# Mutating a minibinder against a DUF6299 domain-containing protein

The binder covers a surface of the DUF6299 domain-containing protein built mostly from strands, where exposed hydrophobic side chains lie beside glycines and prolines. The starting design, 81 residues long, meets this surface with its second and third helices.

Target sequence: MSSRPALATAAGATLLLLAAGPAAPAEPYETVSVDPTGRVAADGAVTLSGTYRCTGGTGPVFVSSSVGQGSPTVKHGIGGTRAVCDGMDHRWENTGKPTPGHLKPGAARGEATLMELRPEGGLPLPRFHAAQQQDITLTEG

Starting binder: QSKVIEIAKDVIERRKKGVSKDELVNQLFEAYNEYKDGYGGDPIAAPQIAMIIYHLATNPKDIEALEKFLEELIKEEEEEQ

Structure prediction before any mutation:
């Protein structure tokens, strides 16, 4: 076993911890969140909202959302909104009208995804860029 | 017969009447999710609805693109008889 001398100078190492800007991360992380409060109107319309950040892909990207109450396997789709994927934070808001009477004010589980429809072989295929599941509260209104 | 043909015709009609792309996309996502994950799922209808969403989102001449897609759906239905 031969040892190889490493060029190690201790003199400057202390300050490098503070000055090392990340040369590596080129793009902001993609993310999506669901606000802890959503709304359920008297007519059954449900509104979810949150934030997102994306950098895009080869196809359009959307914020798709869903909500469920009771059984953990039950969820209802709540619309979809075109995302602006410019690497900056944005808000989203989706309103949909699931079957009346299935959602009530109170505890719920929300989900949001950043979903790209990427064209592959002539078909737009779903590609997920980010997702969040969140315990939320549905309020009347 | 085909629910997606009915959806495509309705989307084209509403776009011609000035309904925004964003509103139609939102409504189509509810249908997409119903056919993809809802009660029973439909592995043929969900991709076809995704194609409608794709044309609305990406094509500046979305009405022309949707009319061509509708023609393709109708031809495929006629050949299945």
């Amino acid at each position: 076993m031969s040892s190889r001398p490493a060029l190690a100078t201790a003199a400057g190492a202390t300050l490098l911890l503070l000055a090392a800007g990340p040369a590596a991360p080129a793009e902001p992380y993609e993310t999506v969140s669901v606000d802890p409060t959503g709304r359920v109107a008297a007519d059954g319309a449900v509104t979810l909202s949150g934030t997102y950040r994306c950098t895009g892909g080869t196809g359009p990207v959307f914020v798709s959302s869903s909500v469920g109450q009771g059984s953990p396997t039950v969820k209802h789709g709540i619309g979809g909104t075109r995302a602006v994927c410019d690497g900056m934070d944005h808000r989203w808001e989706n309103t949909g009208k699931p079957t009346p009477g299935h959602l009530k004010p109170g505890a719920a589980r929300g989900e949001a995804t950043l979903m790209e429809l990427r064209p592959e072989g002539g078909l737009p295929l779903p590609r997920f860029h980010a997702a969040q599941q969140q315990d939320i509260t549905l309020t009347e209104g | 017969q085909s629910k997606v043909i009915e959806i495509a015709k309705d989307v084209i009609e509403r776009r011609k009447k000035g309904v925004s792309k964003d509103e139609l996309v939102n409504q189509l996502f509810e249908a997409y999710n119903e056919y993809k994950d809802g009660y029973g799922g439909d592995p043929i209808a969900a991709p076809q609805i995704a194609m409608i969403i794709y044309h609305l989102a990406t094509n500046p001449k979305d009405i022309e693109a949707l009319e061509k897609f509708l023609e393709e759906l109708i031809k495929e239905e006629e050949e299945e008889q």

Structures and binding outcomes alike are computed from modelled interfaces, not measured. Each step mutates the template, meaning the best binder so far.

## Step 1: Phe29→Tyr, Glu30→Asp, Ala50→Pro

Phe29, on helix 2, packs against target Phe62, Ser64, Gly79, Gly80 and Met115, while Glu30 grazes the surface nearby. Ala50, on helix 3, meets target Leu117. The variant shows a large predicted loss in affinity. No reliable pose emerges; proline may disrupt helix 3, and tyrosine may bury a hydroxyl.

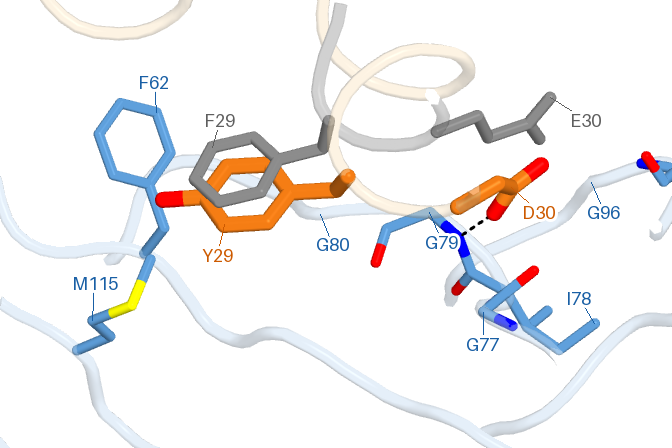
Phe29→Tyr and Glu30→Asp near target Phe62, Gly79 and Met115, with old side chains gray, new ones orange and target residues blue. The close-ups each come from a single predicted structure, whose polar contacts are dashed; the text goes by what most predictions agree on, which may be fewer bonds.

## Step 2: Tyr32→Phe, Ile49→Met

Tyr32 rests on target Met115; Ile49 has no consistent partner. These mutations yield a predicted binder equivalent to the template, which is retained. Phe32 still meets Met115, suggesting the hydroxyl is dispensable. Added contacts from binder Glu30 and Lys36 bring no evident benefit.

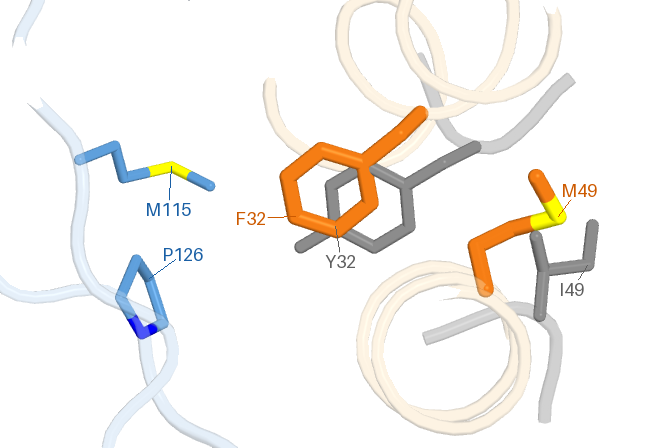
Tyr32→Phe and Ile49→Met, with target Met115 and Pro126.

## Step 3: Phe29→Glu, Ala57→Ser

Phe29 sits amid the strands. Ala57 touches target Pro60 and Phe62, and its backbone hydrogen-bonds to target Arg82. As a result of these mutations, predicted affinity decreases sharply. The binder cannot be placed with confidence, plausibly because burying glutamate against nonpolar groups is costly.

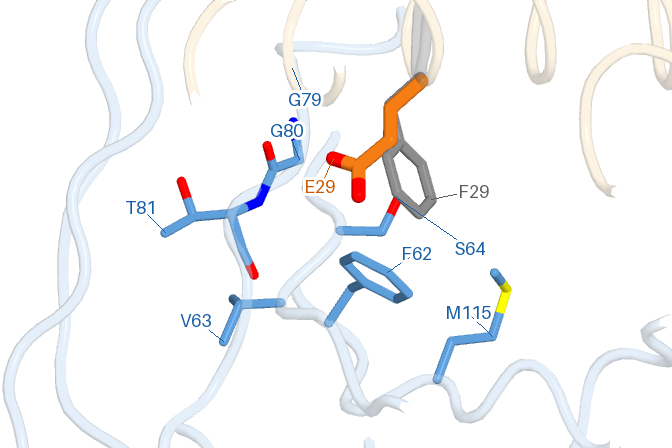
Phe29→Glu laid onto the template's pose, near target Phe62, Ser64 and Met115.

## Step 4: Tyr54→His, Ala57→Val, Thr58→Lys

All three original residues touch target Pro60, and Tyr54 also reaches Pro119 and Pro124. When the mutations are introduced, modelled binding is greatly weakened. The pose is uncertain. Histidine offers the prolines a smaller ring, and branched valine may crowd alanine's space.

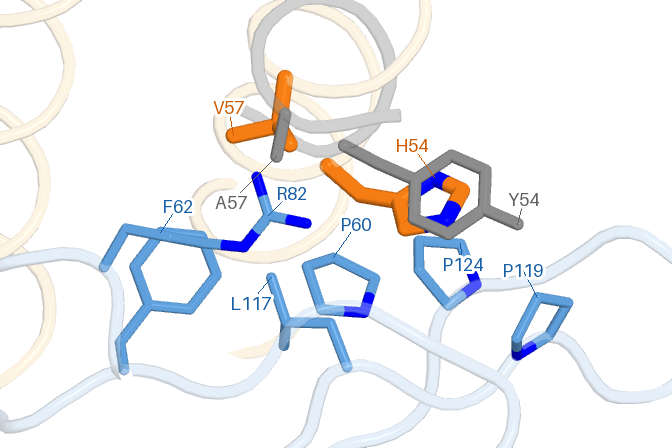
Tyr54→His and Ala57→Val near target Pro60, Phe62, Pro119 and Pro124.

## Step 5: Phe29→Leu, Ala50→Phe, Tyr54→Lys

These positions cover target Phe62, Leu117 and the prolines, respectively. The computed result is a large loss in affinity. With no dependable pose the cause is unclear, though two aromatic contacts are replaced and a bulky ring enters an alanine site.

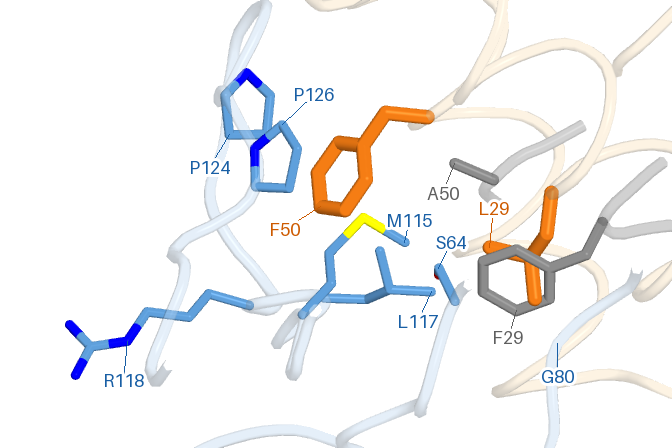
Phe29→Leu and Ala50→Phe near target Ser64, Met115 and Leu117.

## Step 6: Asn26→Leu, Ala50→Phe

Asn26 lies on target Gly79 and hydrogen-bonds to the backbone of Gly80 and Thr95; Ala50 faces target Leu117. The pair is predicted to yield a much looser binder. No convincing complex forms. Leucine's side chain cannot make those hydrogen bonds, and phenylalanine may again be too large.

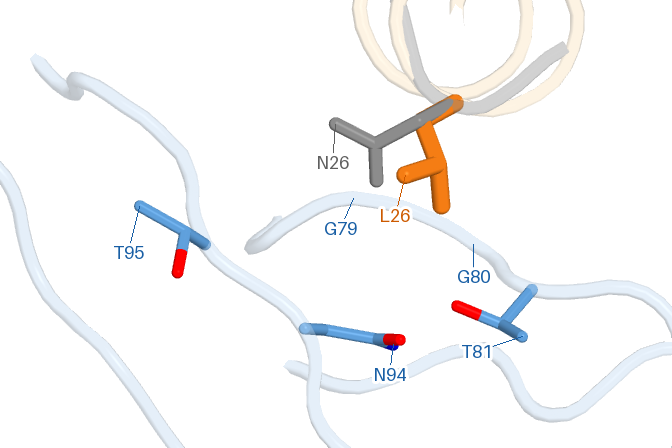
Asn26→Leu laid onto the template's pose, near target Gly79, Gly80 and Thr95.

## Step 7: Glu30→Gly, Lys36→Tyr

Glu30 skims target Gly77, Gly79 and Thr95 through Lys97, while Lys36 makes no lasting contact. With these mutations, predicted affinity increases, and the variant becomes the template. Gly30 only brushes the target and Tyr36 has no steady partner, but binder Asn33 gains a hydrogen bond to the backbone of target Ser65. Removing glutamate may let helix 2 settle closer, though neither mutation is tested alone.

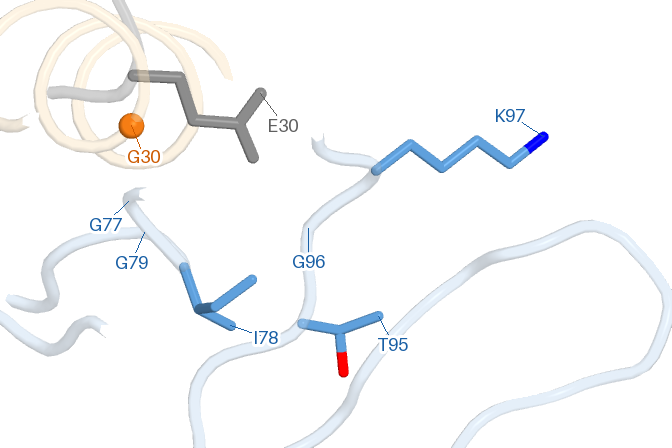
Glu30→Gly near target Gly77, Ile78 and Gly79.

## Step 8: Phe29→Pro, Tyr32→Asn

Both original rings contact target Met115. When the replacements enter the new template, predicted binding is severely weakened. No pose is trustworthy. Proline probably distorts helix 2, while asparagine offers little nonpolar surface.

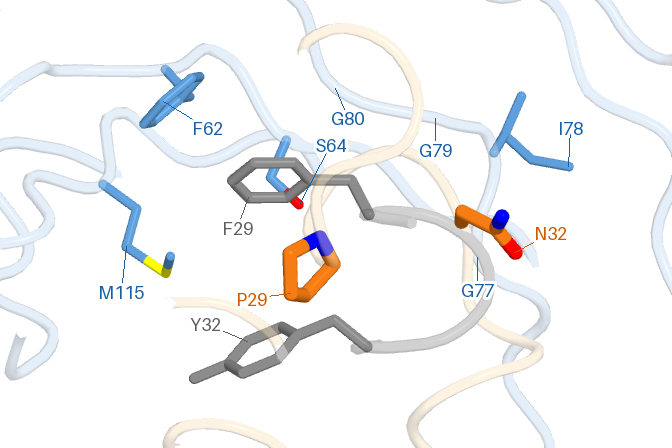
Phe29→Pro and Tyr32→Asn laid onto the template's pose, near target Phe62 and Met115.

## Step 9: Phe29→Ala, Asn33→Val, Glu34→Lys

Phe29 covers the strands, Asn33 hydrogen-bonds to target Ser64 and the Ser65 backbone, and Glu34 lies loosely by target Lys75. The variant suffers a large predicted loss in affinity. Ala29 and Val33 only graze the target, Lys34 finds no partner, and binder Asn26 loses its contacts. Helix 2 appears to have lost its grip.

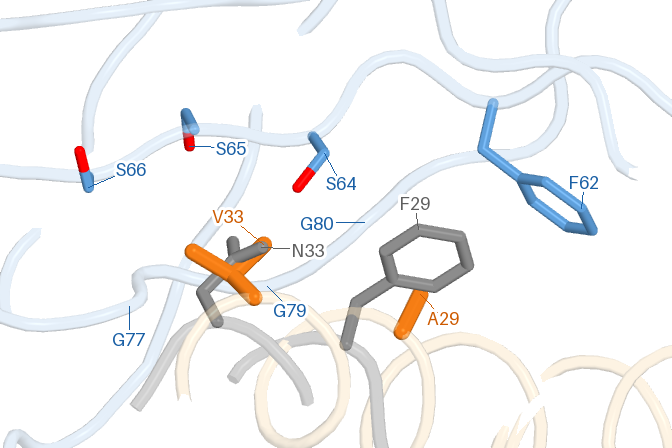
Phe29→Ala and Asn33→Val near target Phe62, Ser64 and Ser65.

## Step 10: Phe29→Lys, Tyr54→Trp

Phe29 packs on target Phe62 and Met115, and Tyr54 on the target prolines. These mutations yield a far looser binder in the prediction. Its placement is unresolved; a buried charge at position 29 is a plausible cause, though tryptophan may contribute.

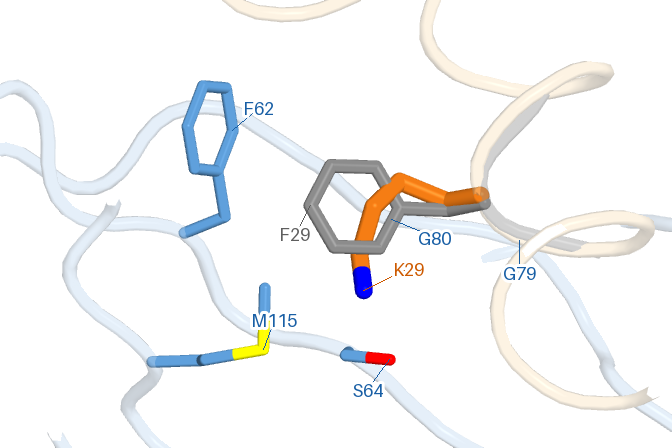
Phe29→Lys laid onto the template's pose, near target Phe62, Ser64 and Met115.

## Step 11: Ala57→Gly, Thr58→Ala

Both residues meet target Pro60, and Ala57 also touches Phe62. After this trimming, computed affinity decreases steeply. Gly57 keeps the backbone bond to target Arg82 but loses its packing, while Ala58 still meets Pro60. Alanine's methyl group may fill a small gap, and glycine may also loosen the helix.

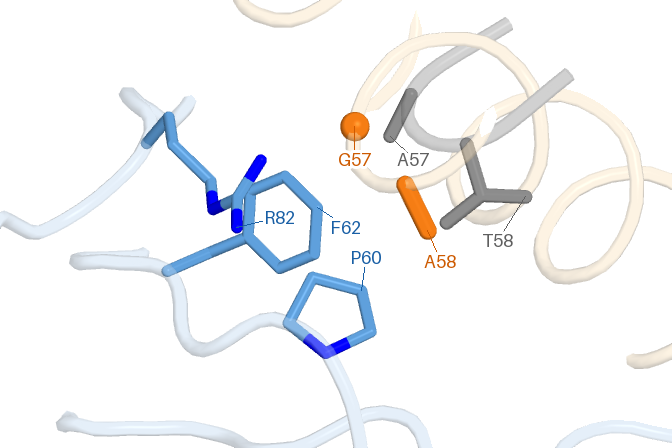
Ala57→Gly and Thr58→Ala near target Pro60, Phe62 and Arg82.

## Step 12: Asn26→Tyr, Ala50→Leu, Tyr54→Trp

Asn26 bonds to the target backbone, Ala50 meets target Leu117, and Tyr54 covers the prolines. With all three enlarged, predicted binding is weakened. Tyr26 adds packing on target Asn94, Leu50 on Pro126 and Trp54 on Leu117. However, binder Ala57 loses target Phe62 and Arg82, so the extra bulk may lift the end of helix 3.

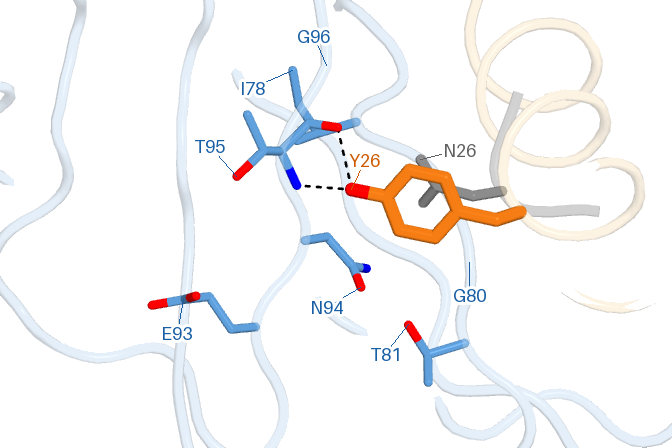
Asn26→Tyr near target Gly80, Asn94 and Thr95.

## Step 13: Phe29→Ile, Tyr32→His

Phe29 and Tyr32 share target Met115. This variant gives a predicted loss in affinity. His32 keeps that contact; Ile29 loses it while retaining the other partners. Isoleucine may be too short to span the site, although histidine's polarity could also matter.

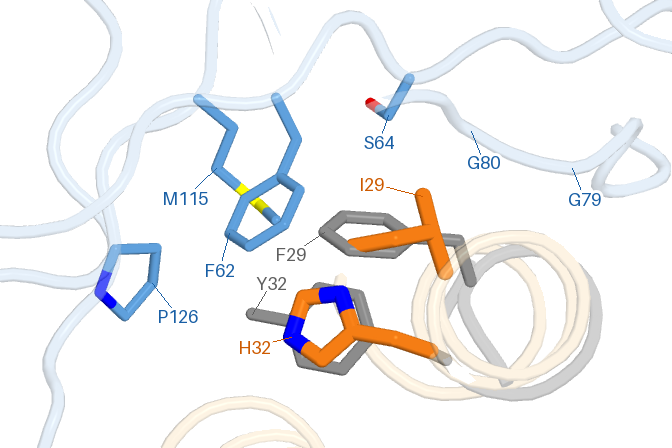
Phe29→Ile and Tyr32→His near target Phe62 and Met115.

## Step 14: Met51→Ile, Tyr54→Glu, Ala57→Ser

Met51 packs on target Leu123 and Pro124, Tyr54 on the prolines, and Ala57 on Pro60 and Phe62. The changes yield a much looser modelled binder. Ile51 keeps its partners, but Glu54 retains only Pro124, and Ser57 loses Pro60. Polar groups seem poor covers for proline rings.

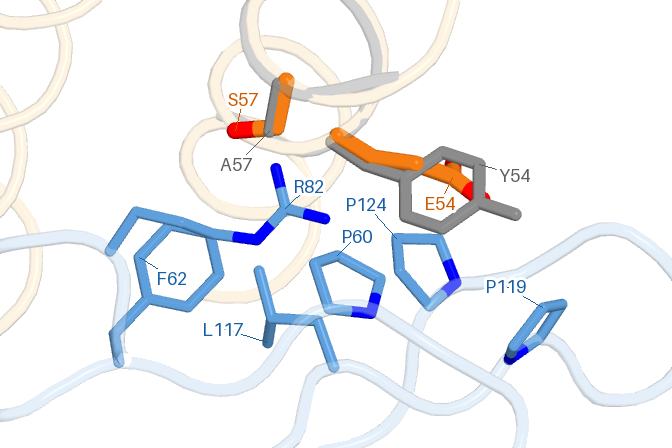
Tyr54→Glu and Ala57→Ser near target Pro60, Phe62 and Pro124.

## Step 15: Phe29→Met, Met51→Arg, Tyr54→Arg

Phe29 spans target Phe62 and Met115, while Met51 and Tyr54 share target Pro124. As a result of the mutations, expected affinity decreases greatly. Met29 preserves phenylalanine's contacts. Arg51 loses target Leu123, and Arg54 loses Pro60 despite bonding to the target Arg118 backbone. The charged side chains on this nonpolar patch are the likelier cause.

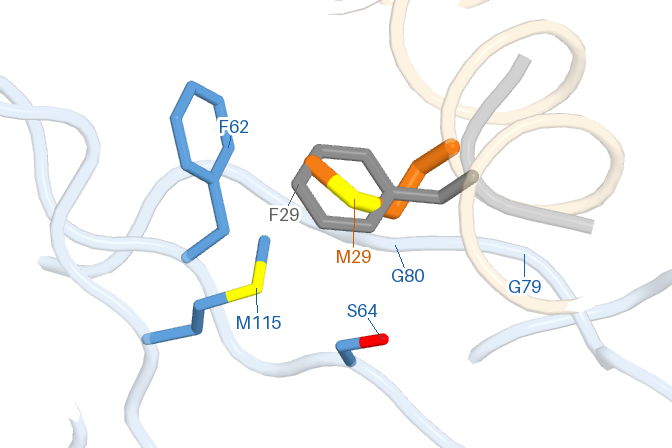
Phe29→Met near target Phe62, Ser64 and Met115.

## Step 16: Asn26→Ser, Gly30→His

Asn26 bonds to the backbone of target Gly80 and Thr95, and Gly30 brushes Gly77 through Gly79. When these mutations are introduced, predicted binding is much weakened. Ser26 loses both bonds, probably for lack of reach. His30 bonds to the target Lys97 backbone and packs on Pro98, which apparently does not compensate.

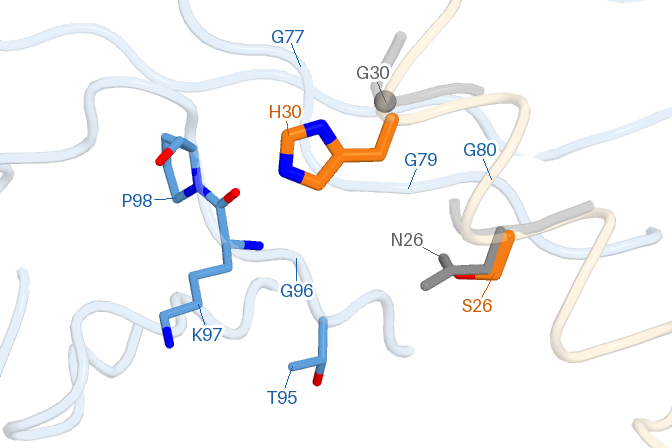
Gly30→His and Asn26→Ser near target Gly80, Thr95, Lys97 and Pro98.

## Step 17: Ala8→Leu, Phe29→Met, Glu34→Asp

Ala8, on helix 1, has no regular target contact. Phe29 covers the strands, and Glu34 grazes target Lys75 through Gly77. The variant shows a predicted gain in affinity and becomes the template. Met29 keeps phenylalanine's partners, and Asp34 hydrogen-bonds to the target Gly77 backbone, although binder Asn33 loses its Ser65 bond. The shorter acid may fit better, and Leu8 could act through the binder's fold, but their contributions cannot be separated.

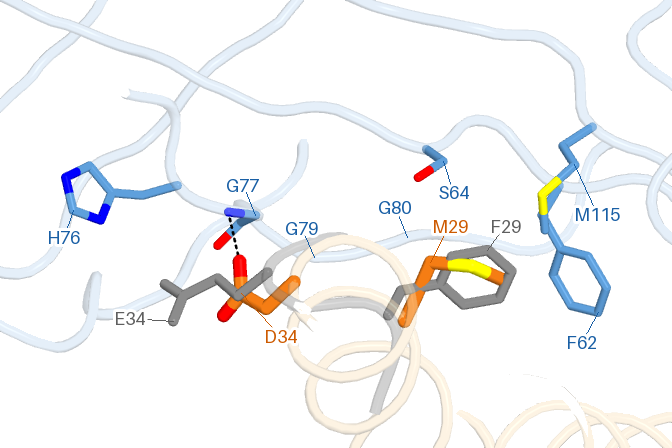
Phe29→Met and Glu34→Asp near target Phe62, Gly77 and Met115.

## The resulting complex

The best design carries Ala8→Leu, Phe29→Met, Glu30→Gly, Glu34→Asp and Lys36→Tyr, and is predicted to bind far better than the start. In its confidently modelled interface, Tyr36 now packs on target Pro126 and Phe128, and binder Asp37 forms a salt bridge with target Lys75.

Final binder: QSKVIEILKDVIERRKKGVSKDELVNQLMGAYNDYYDGYGGDPIAAPQIAMIIYHLATNPKDIEALEKFLEELIKEEEEEQ

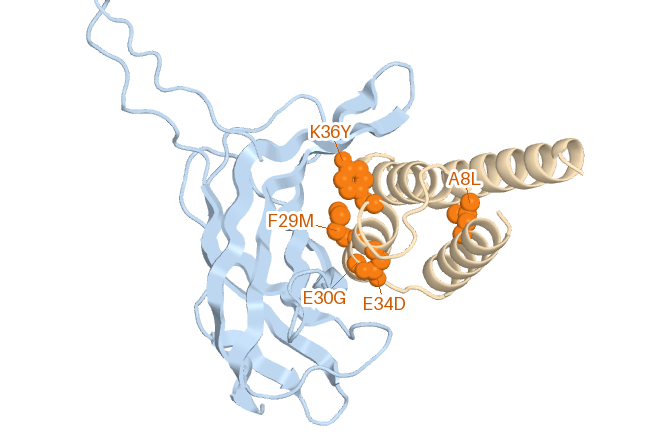
The final complex, with the target pale blue, the binder pale orange and side chains that differ from the start as orange spheres.

## What this target wants

On helix 2, the predictions favor a nonpolar residue at position 29 that reaches both target Phe62 and Met115, as methionine and phenylalanine do. Val25 and an aromatic ring at 32 flank it. The target's glycines leave backbone accessible, which suits hydrogen bonds from Asn26 and Asp34, with glycine at 30 between them and Asn33 bonding to target Ser64.

On helix 3, they favor small Ala50 and Ala57, hydrophobic Met51 and Ile53, and Tyr54 across the target prolines, with Thr58 beside target Pro60.

They disfavor proline within these helices, charge at 29, 51 or 54, added bulk at 50, and shortening Asn26 or removing alanine's methyl at 57. Because every step combines mutations, these preferences remain inferences.